Researcher: The target is non-histone chromosomal protein 6, a small DNA-binding protein. Where does the 93-residue minibinder sit on it?

Target sequence: MPKEKTTRKGAKERVQRRKKDPNAPKRGLSAYMFFANDNRDKVREENPGITFGQVGKMLGDKWKALTETERKPYDAKAAADKKRYEEEKAKYQAQAEEEEESS

Starting binder: SRPRRIRRIVRRIARSARRTIRRARRAIRRGEPGEEERARDELRYKIFYNLYLDFYIKQNRRKGILSDEIAEEYIDLAEDLIDDMDELLQRLE

Co-folded model of the target and the binder:
């Protein structure tokens, strides 16, 4: 009858975070996230020797400087990803409710 | 050692992200436009740091420097922090 926890091996309080359910959907990314992923390598290539923090600052500045036209593809990716997330979330919540009712 | 150095980097970046999250939540509660703009700038900056951390951890797993278990733990942490920060960014518009 032991209730075996997944982290009995000398668990340090912060070594084991509560594990996410691997089936839980990942949240939709913002348009900025799609932009940052697309552009970080370009910023590094254009600025040899640039530090990690400098890349981040430049990406933020470049994001704020985008025109509406330039932002559109990232807005579209974010909208599609939000739709994906909402569909997955609805399925996940329905599955969780079924498991709760049958226990 | 290389795994110890990576662990220190992970902890430092996570701590910094948590401070940013606290400041952003405060900015949302207070609703002051200047404070909100600074929070947006800081969130974008820290999101980038955690995106790069995520990539860095994946590369060190691929090279065999980090075990799959340790790498997954660090990736989960970075992705959780990114998710929290991106949610706050979306709330701040």
């Amino acid at each position: 009858m032991p209730k075996e926890k997944t982290t009995r091996k000398g668990a340090k309080e912060r070594v084991q975070r509560r594990k996410k359910d691997p089936n839980a959907p990942k949240r939709g990314l913002s348009a900025y996230m799609f932009f940052a992923n697309d552009n970080r390598d370009k910023v590094r290539e254009e600025n040899p020797g640039i530090t990690f923090g400098q890349v981040g600052k430049m990406l933020g500045d470049k994001w704020k400087a985008l025109t509406e036209t330039e932002r559109k593809p990232y807005d579209a990716k974010a909208a599609a990803d939000k739709k994906r997330y909402e569909e997955e979330k609805a399925k996940y919540q329905a599955q969780a409710e079924e498991e709760e009712e049958s226990s | 050692s290389r795994p110890r150095r990576i662990r220190r980097i992970v902890r430092r970046i996570a701590r910094s992200a948590r401070r940013t999250i606290r400041r952003a939540r405060r900015a949302i509660r207070r609703g002051e436009p200047g404070e909100e703009e600074r929070a947006r700038d800081e969130l974008r900056y820290k999101i980038f740091y955690n995106l790069y951390l995520d990539f860095y951890i994946k590369q060190n797993r691929r090279k065999g420097i980090l075990s799959d278990e340790i790498a997954e733990e660090y990736i989960d942490l970075a992705e959780d922090l990114i998710d929290d920060m991106d949610e706050l960014l979306q709330r701040l518009e």

Modeller: It lies across the target's helices and adjoining loops, on a hydrophobic surface bordered by basic residues. All structures and binding effects here are computed predictions, not experimental measurements.

Researcher: The first trial is Glu72Lys+Asp86Thr, in the binder's third helix. Glu72 has no lasting contact, while Asp86 hydrogen-bonds to target Ser30. Is predicted binding diminished?

Modeller: Yes, diminished, so the starting design remains the parent, meaning the best so far. The variant cannot be placed reliably on the target. Disturbing the Ser30 bonds may contribute, but neither replacement is isolated.

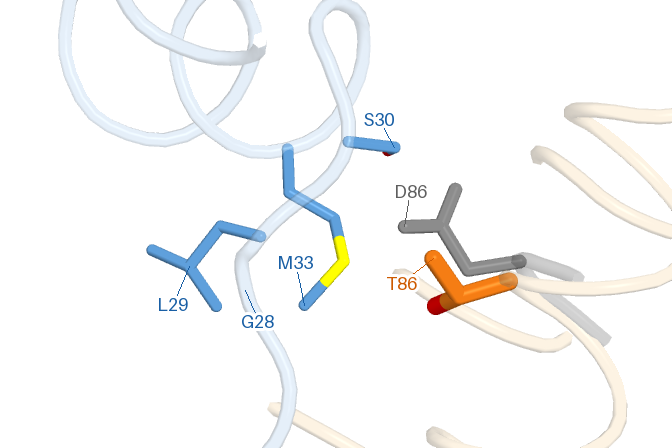
Asp86Thr, with the old side chain in gray, the new in orange, and target Gly28, Leu29, Ser30 and Met33 in blue. Here and below, any dashes link polar atoms that lie close in one sampled model; the text follows the consensus of the predictions, so the two can differ.

Researcher: Leu77, in the same helix, makes no regular contact. With Leu77Ala, does the binder become less sticky toward the target?

Modeller: No, it is predicted to be about equally sticky, and the parent stays. Alanine also stays off the target. Binder Tyr52 loses its hydrogen bond to target Arg44, apparently at little cost.

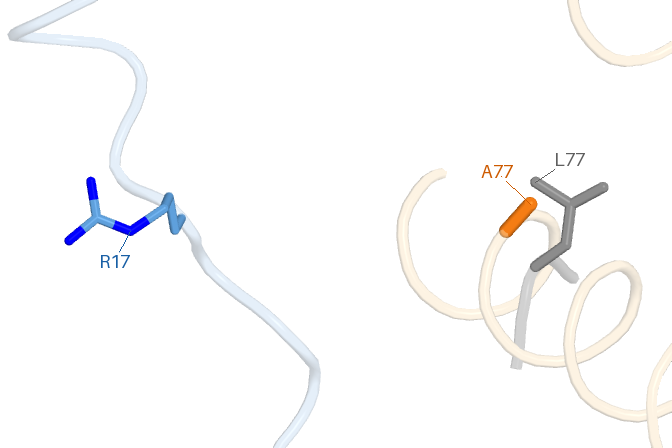
Leu77Ala, shown with target Arg17.

Researcher: Nearby, binder Asp80 only grazes target Arg17. Will Asp80Tyr let the binder engage the target more strongly?

Modeller: No, about as strongly in the prediction, so it is not kept. Binder Phe48 gains contact with target Phe52, but the tyrosine finds no steady partner, suggesting that position 80 lies outside the working interface.

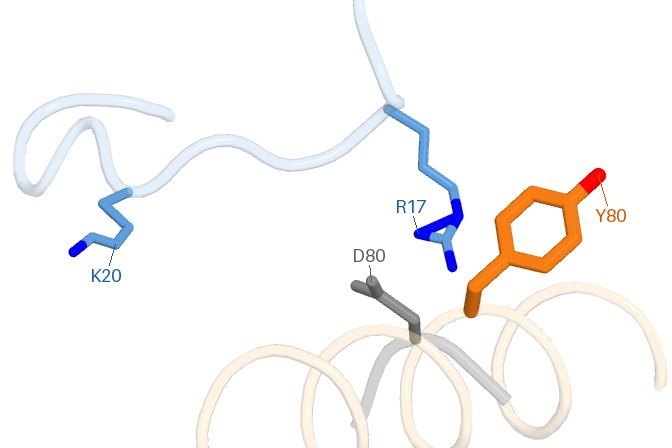
Asp80Tyr, shown with target Arg17 and Lys20.

Researcher: Phe55, in the binder's second helix, brushes target Arg40. Is binding diminished in the Phe55Trp variant?

Modeller: No, predicted binding is enhanced, and this becomes the parent. Tryptophan only skims target Arg44. Binder Gln90 gains a hydrogen bond to the target's Gly28 backbone, while binder Ile47 leaves target Met33 and binder Tyr52 loses its hydrogen bond to target Arg44. The larger ring may adjust how the binder sits, but its own contact explains little.

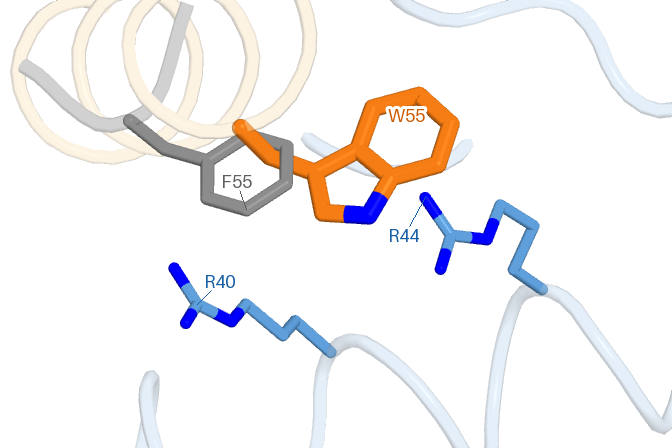
Phe55Trp, shown with target Arg40 and Arg44.

Researcher: Asp41, also in the second helix, forms a salt bridge with target Lys64. Does Asp41Ser make the binder less sticky?

Modeller: Yes, less sticky by prediction, so the parent stands. Serine holds no steady contact. The likely cost is the lost pairing between a carboxylate and the positive lysine.

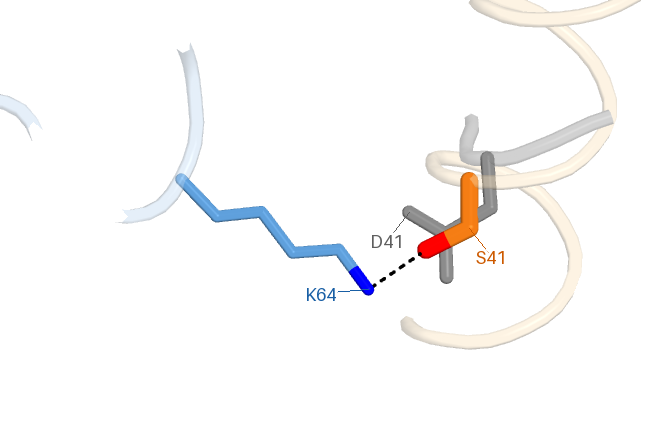
Asp41Ser, shown with target Lys64.

Researcher: Binder Glu37 also pairs with target Lys64, and binder Asp86 bonds to target Ser30 while resting against Met33. Will Glu37Tyr+Asp86Ala let the binder engage more strongly?

Modeller: No, about as strongly as modelled, and neither is kept. Tyr37 merely brushes target Lys64, and Ala86 target Tyr32. The binder shifts, its Tyr45 bonding to target Asp61 and its Phe48 trading target Arg40 and Val55 for Tyr32 and Phe35. These new contacts may offset the lost ones.

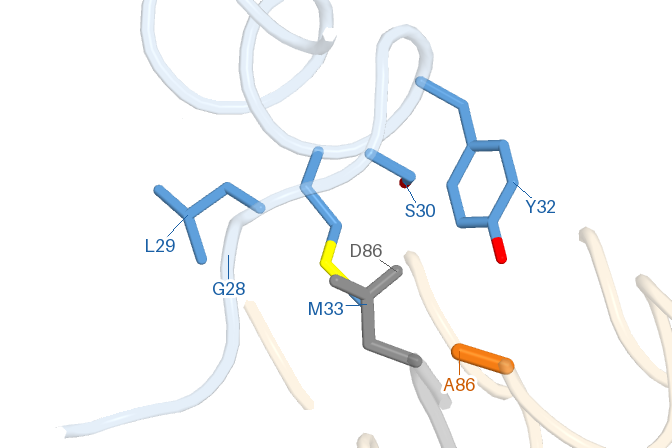
Asp86Ala, shown with target Gly28, Leu29, Ser30, Tyr32 and Met33.

Researcher: In the second helix, the binder's Arg44 lies against target Tyr32 and Trp63, with a backbone hydrogen bond to Tyr32. Binder Tyr49 meets target Phe52. Is binding diminished with Arg44Ala+Tyr49Phe?

Modeller: Yes, predicted binding is greatly diminished, and the parent stays. No dependable bound arrangement emerges. Alanine probably cannot cover the aromatic rings as the long arginine does, though losing the Tyr49 hydroxyl could also matter.

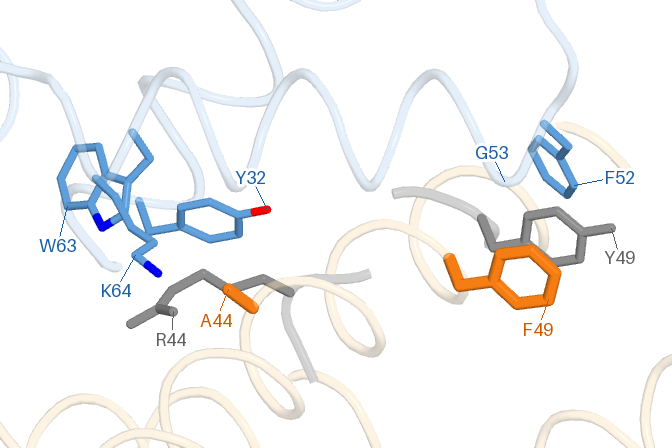
Arg44Ala+Tyr49Phe, shown with target Tyr32, Phe52, Gly53, Trp63 and Lys64.

Researcher: Binder Asp41 has its bridge to target Lys64, and binder Tyr52 rests on target Arg44 and Phe52. With Asp41Trp+Tyr52Trp, does the binder become less sticky?

Modeller: Yes, it is predicted to be less sticky, so the pair is dropped. Trp41 leans on target Lys64 without a salt bridge, and Trp52 retains only target Phe52. The missing charge is a plausible cause, as with Asp41Ser, but Trp52 may share the blame.

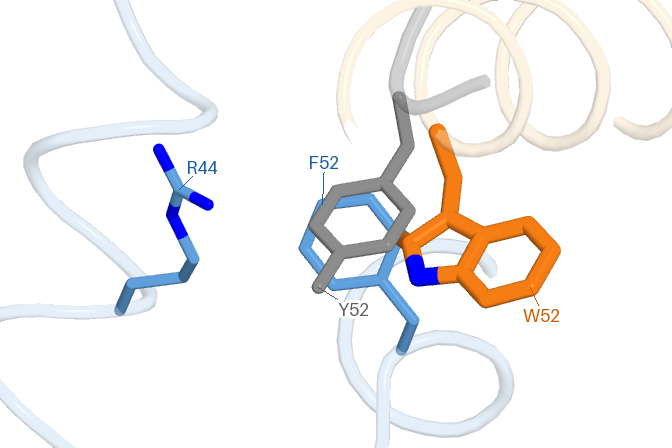
Tyr52Trp, shown with target Arg44 and Phe52.

Researcher: Binder Ile47 now sits against target Tyr32, while binder Asp80 has no stable partner. Will Ile47Ala+Asp80His make engagement stronger?

Modeller: No, weaker in the prediction, and the parent is unchanged. Ala47 scarcely reaches target Met33. Binder Ile82 and Glu87 lose their packing with target Met33 and Arg27 respectively, although binder Glu79 gains a salt bridge to target Lys26. Reduced hydrophobic packing may be responsible, but the replacements cannot be separated.

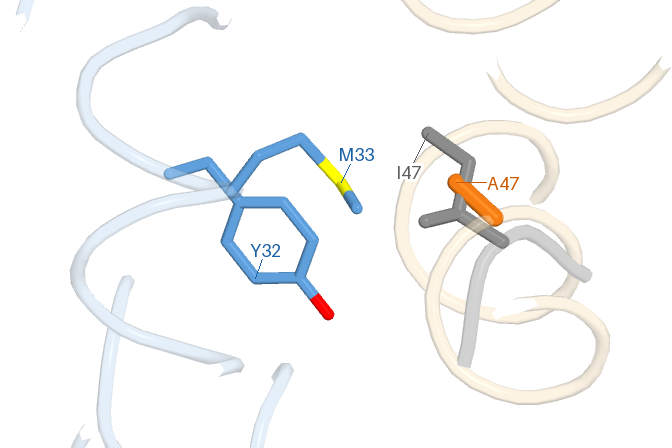
Ile47Ala, shown with target Tyr32 and Met33.

Researcher: Glu87, in the binder's third helix, lies along target Arg27. Is binding diminished in the Glu87Arg variant?

Modeller: No, computed binding is essentially undiminished, though no better, so the parent stays. Arginine still lies along Arg27 despite bringing like charges close, which suggests that charge matters little here.

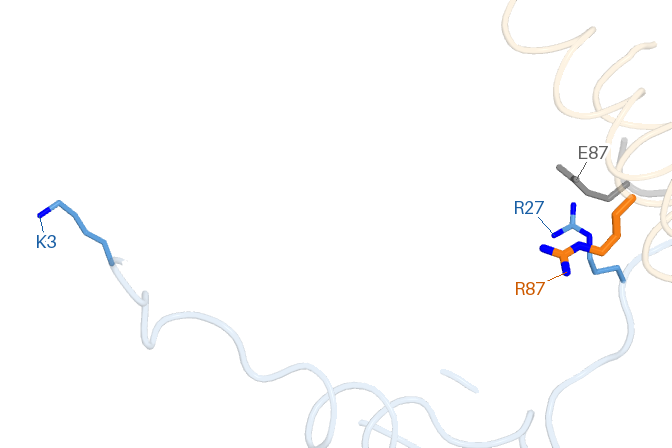
Glu87Arg, shown with target Lys3 and Arg27.

Researcher: Binder Arg44 covers target Tyr32 and Trp63. A turn along, binder Phe48 contacts target Arg40, Phe52, Val55, Gly56 and Leu59. Does Arg44Ile+Phe48Leu leave the binder less sticky?

Modeller: No, about equally sticky as modelled, and it is not adopted. Ile44 keeps target Trp63, and Leu48 meets target Tyr32 and Leu59. Binder Tyr45 and Tyr52 gain contacts, while Asp86 and Gln90 lose their bonds to the target's loop backbone. Gains and losses may balance.

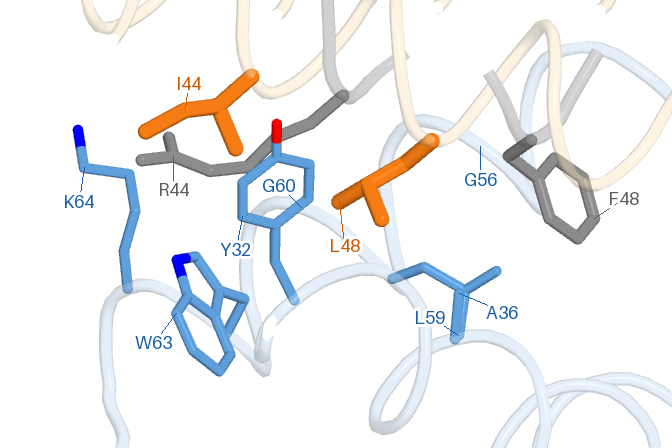
Arg44Ile+Phe48Leu, shown with target Tyr32, Ala36, Gly56, Leu59, Gly60, Trp63 and Lys64.

Researcher: The parent's Phe48 therefore still presses on the patch around target Val55, Gly56 and Leu59. Will Phe48Gly let the binder engage more strongly?

Modeller: Yes, far more strongly by prediction, and this is the new parent. Glycine hardly touches that patch, but binder Ile9, Ile47 and Leu51 gain contact with target Phe52, Met33 and Arg40 respectively. Glycine usually destabilizes a helix, so I infer that removing the ring more than compensates by letting the surrounding surfaces fit together.

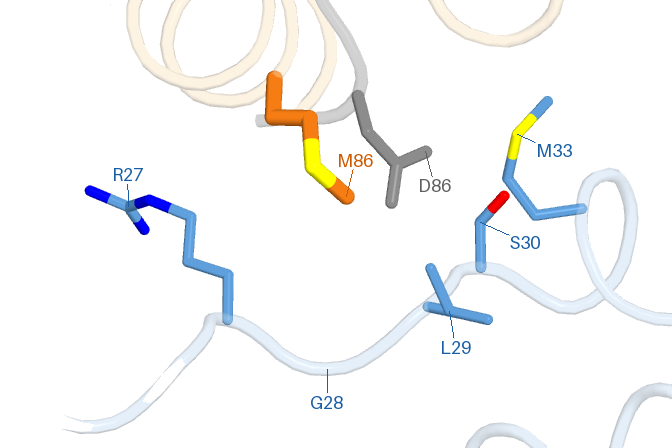
Researcher: Binder Leu51 contacts target Met33.

Modeller: That brings up a correction to the order: the trial involving Leu51 and Asp86 comes just before Phe48Gly, on the parent that still has Phe48.

Researcher: In that parent, binder Asp86 bonds to target Ser30 and also touches Met33. Is binding diminished with Leu51Glu+Asp86Met?

Modeller: Yes, greatly diminished in the prediction, so neither is carried forward. Glu51 still meets target Met33, while Met86 leaves Ser30 for target Arg27. The binder shifts, its Arg44 losing target Trp63 and its Ile82 losing target Met33. A charge against methionine and the lost hydrogen bonds could both contribute. Phe48Gly, by contrast, keeps Leu51 and Asp86, and the trials continue from it.

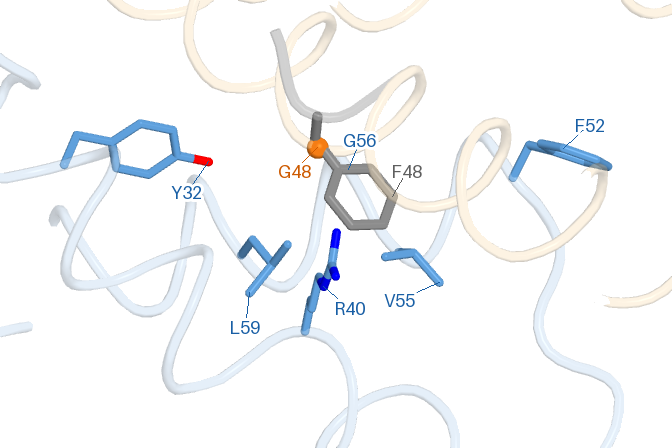
Phe48Gly, shown with target Tyr32, Arg40, Phe52, Val55, Gly56 and Leu59.

Researcher: Glu32, in a binder loop, makes no steady contact, and binder Tyr49 rests on target Phe52 and Gly53. With Glu32Ile+Tyr49Glu, does the binder become less sticky?

Modeller: No, it is predicted to become stickier, and both replacements enter the parent. Ile32 stays off the target, Glu49 keeps the tyrosine's partners, and binder Ile47 loses target Met33. The contacts do not explain the gain, and neither replacement can take sole credit.

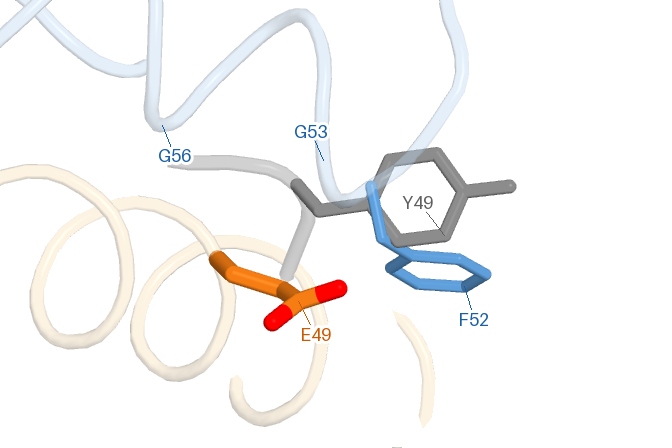
Tyr49Glu, shown with target Phe52, Gly53 and Gly56.

Researcher: Binder Asp86 still bonds to the side chain and backbone of target Ser30. Will Asp86Gln let the binder engage more strongly?

Modeller: No, less strongly as computed, so aspartate stays. Glutamine preserves those bonds and adds target Leu29, with further contacts appearing elsewhere. Contacts alone do not account for the decline; perhaps the shorter, charged side chain suits this loop better.

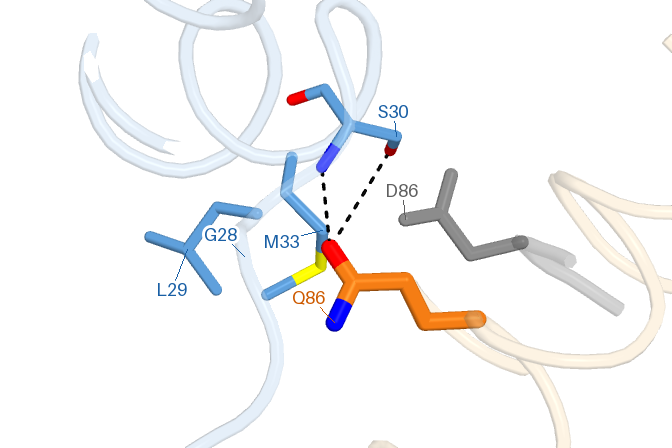
Asp86Gln, shown with target Gly28, Leu29, Ser30 and Met33.

Researcher: Binder Glu87 remains against target Arg27. Is binding diminished with Glu87Asn?

Modeller: No, predicted binding is about the same, and the parent is retained. Asparagine keeps the contact, again suggesting that this position needs no particular charge.

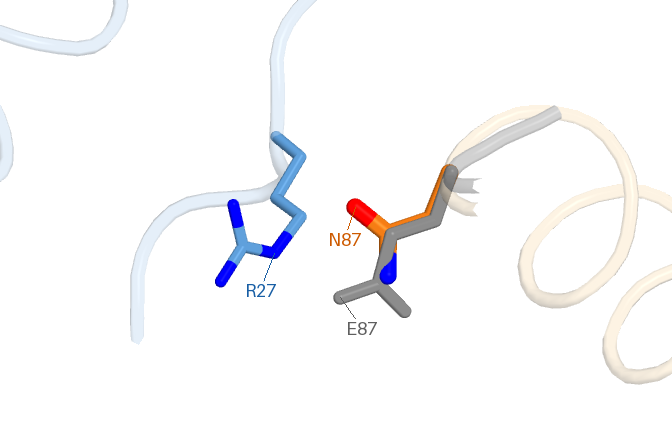
Glu87Asn, shown with target Arg27.

Researcher: Which design is best overall?

Modeller: The one carrying Glu32Ile+Phe48Gly+Tyr49Glu+Phe55Trp. It is predicted to bind far better than the start, with a confidently modelled interface.

Final binder: SRPRRIRRIVRRIARSARRTIRRARRAIRRGIPGEEERARDELRYKIGENLYLDWYIKQNRRKGILSDEIAEEYIDLAEDLIDDMDELLQRLE

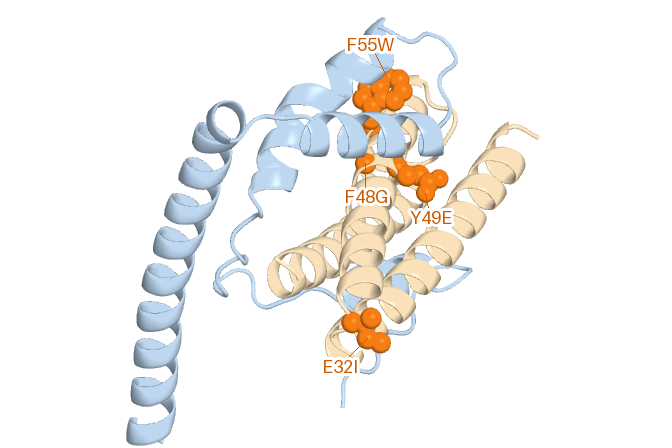
The final complex, with the target pale blue, the binder pale orange, and side chains that differ from the start as orange spheres.

Researcher: What does this target want from a binder?

Modeller: The predictions favor a close-fitting second helix, with glycine at 48 and tryptophan at 55. They favor acidic side chains facing target Lys64, most clearly binder Asp41, and probably a sizeable side chain at 44 to reach target Trp63. Hydrophobic binder residues 47, 51 and 82 cover target Tyr32, Ala36 and Met33, while binder Ile9, Ile13, Glu49, Tyr52, Leu53 and Tyr56 surround target Phe52. On the third helix, Asp86 and Gln90 hydrogen-bond to the target's loop, whereas 77 and 87 tolerate the replacements tried.

The predictions argue against phenylalanine at 48, losing the acid at 41, and glutamine at 86. Less certainly, because the evidence comes from paired replacements, they disfavor trimming 44 or 47 to alanine and putting an acid at 51.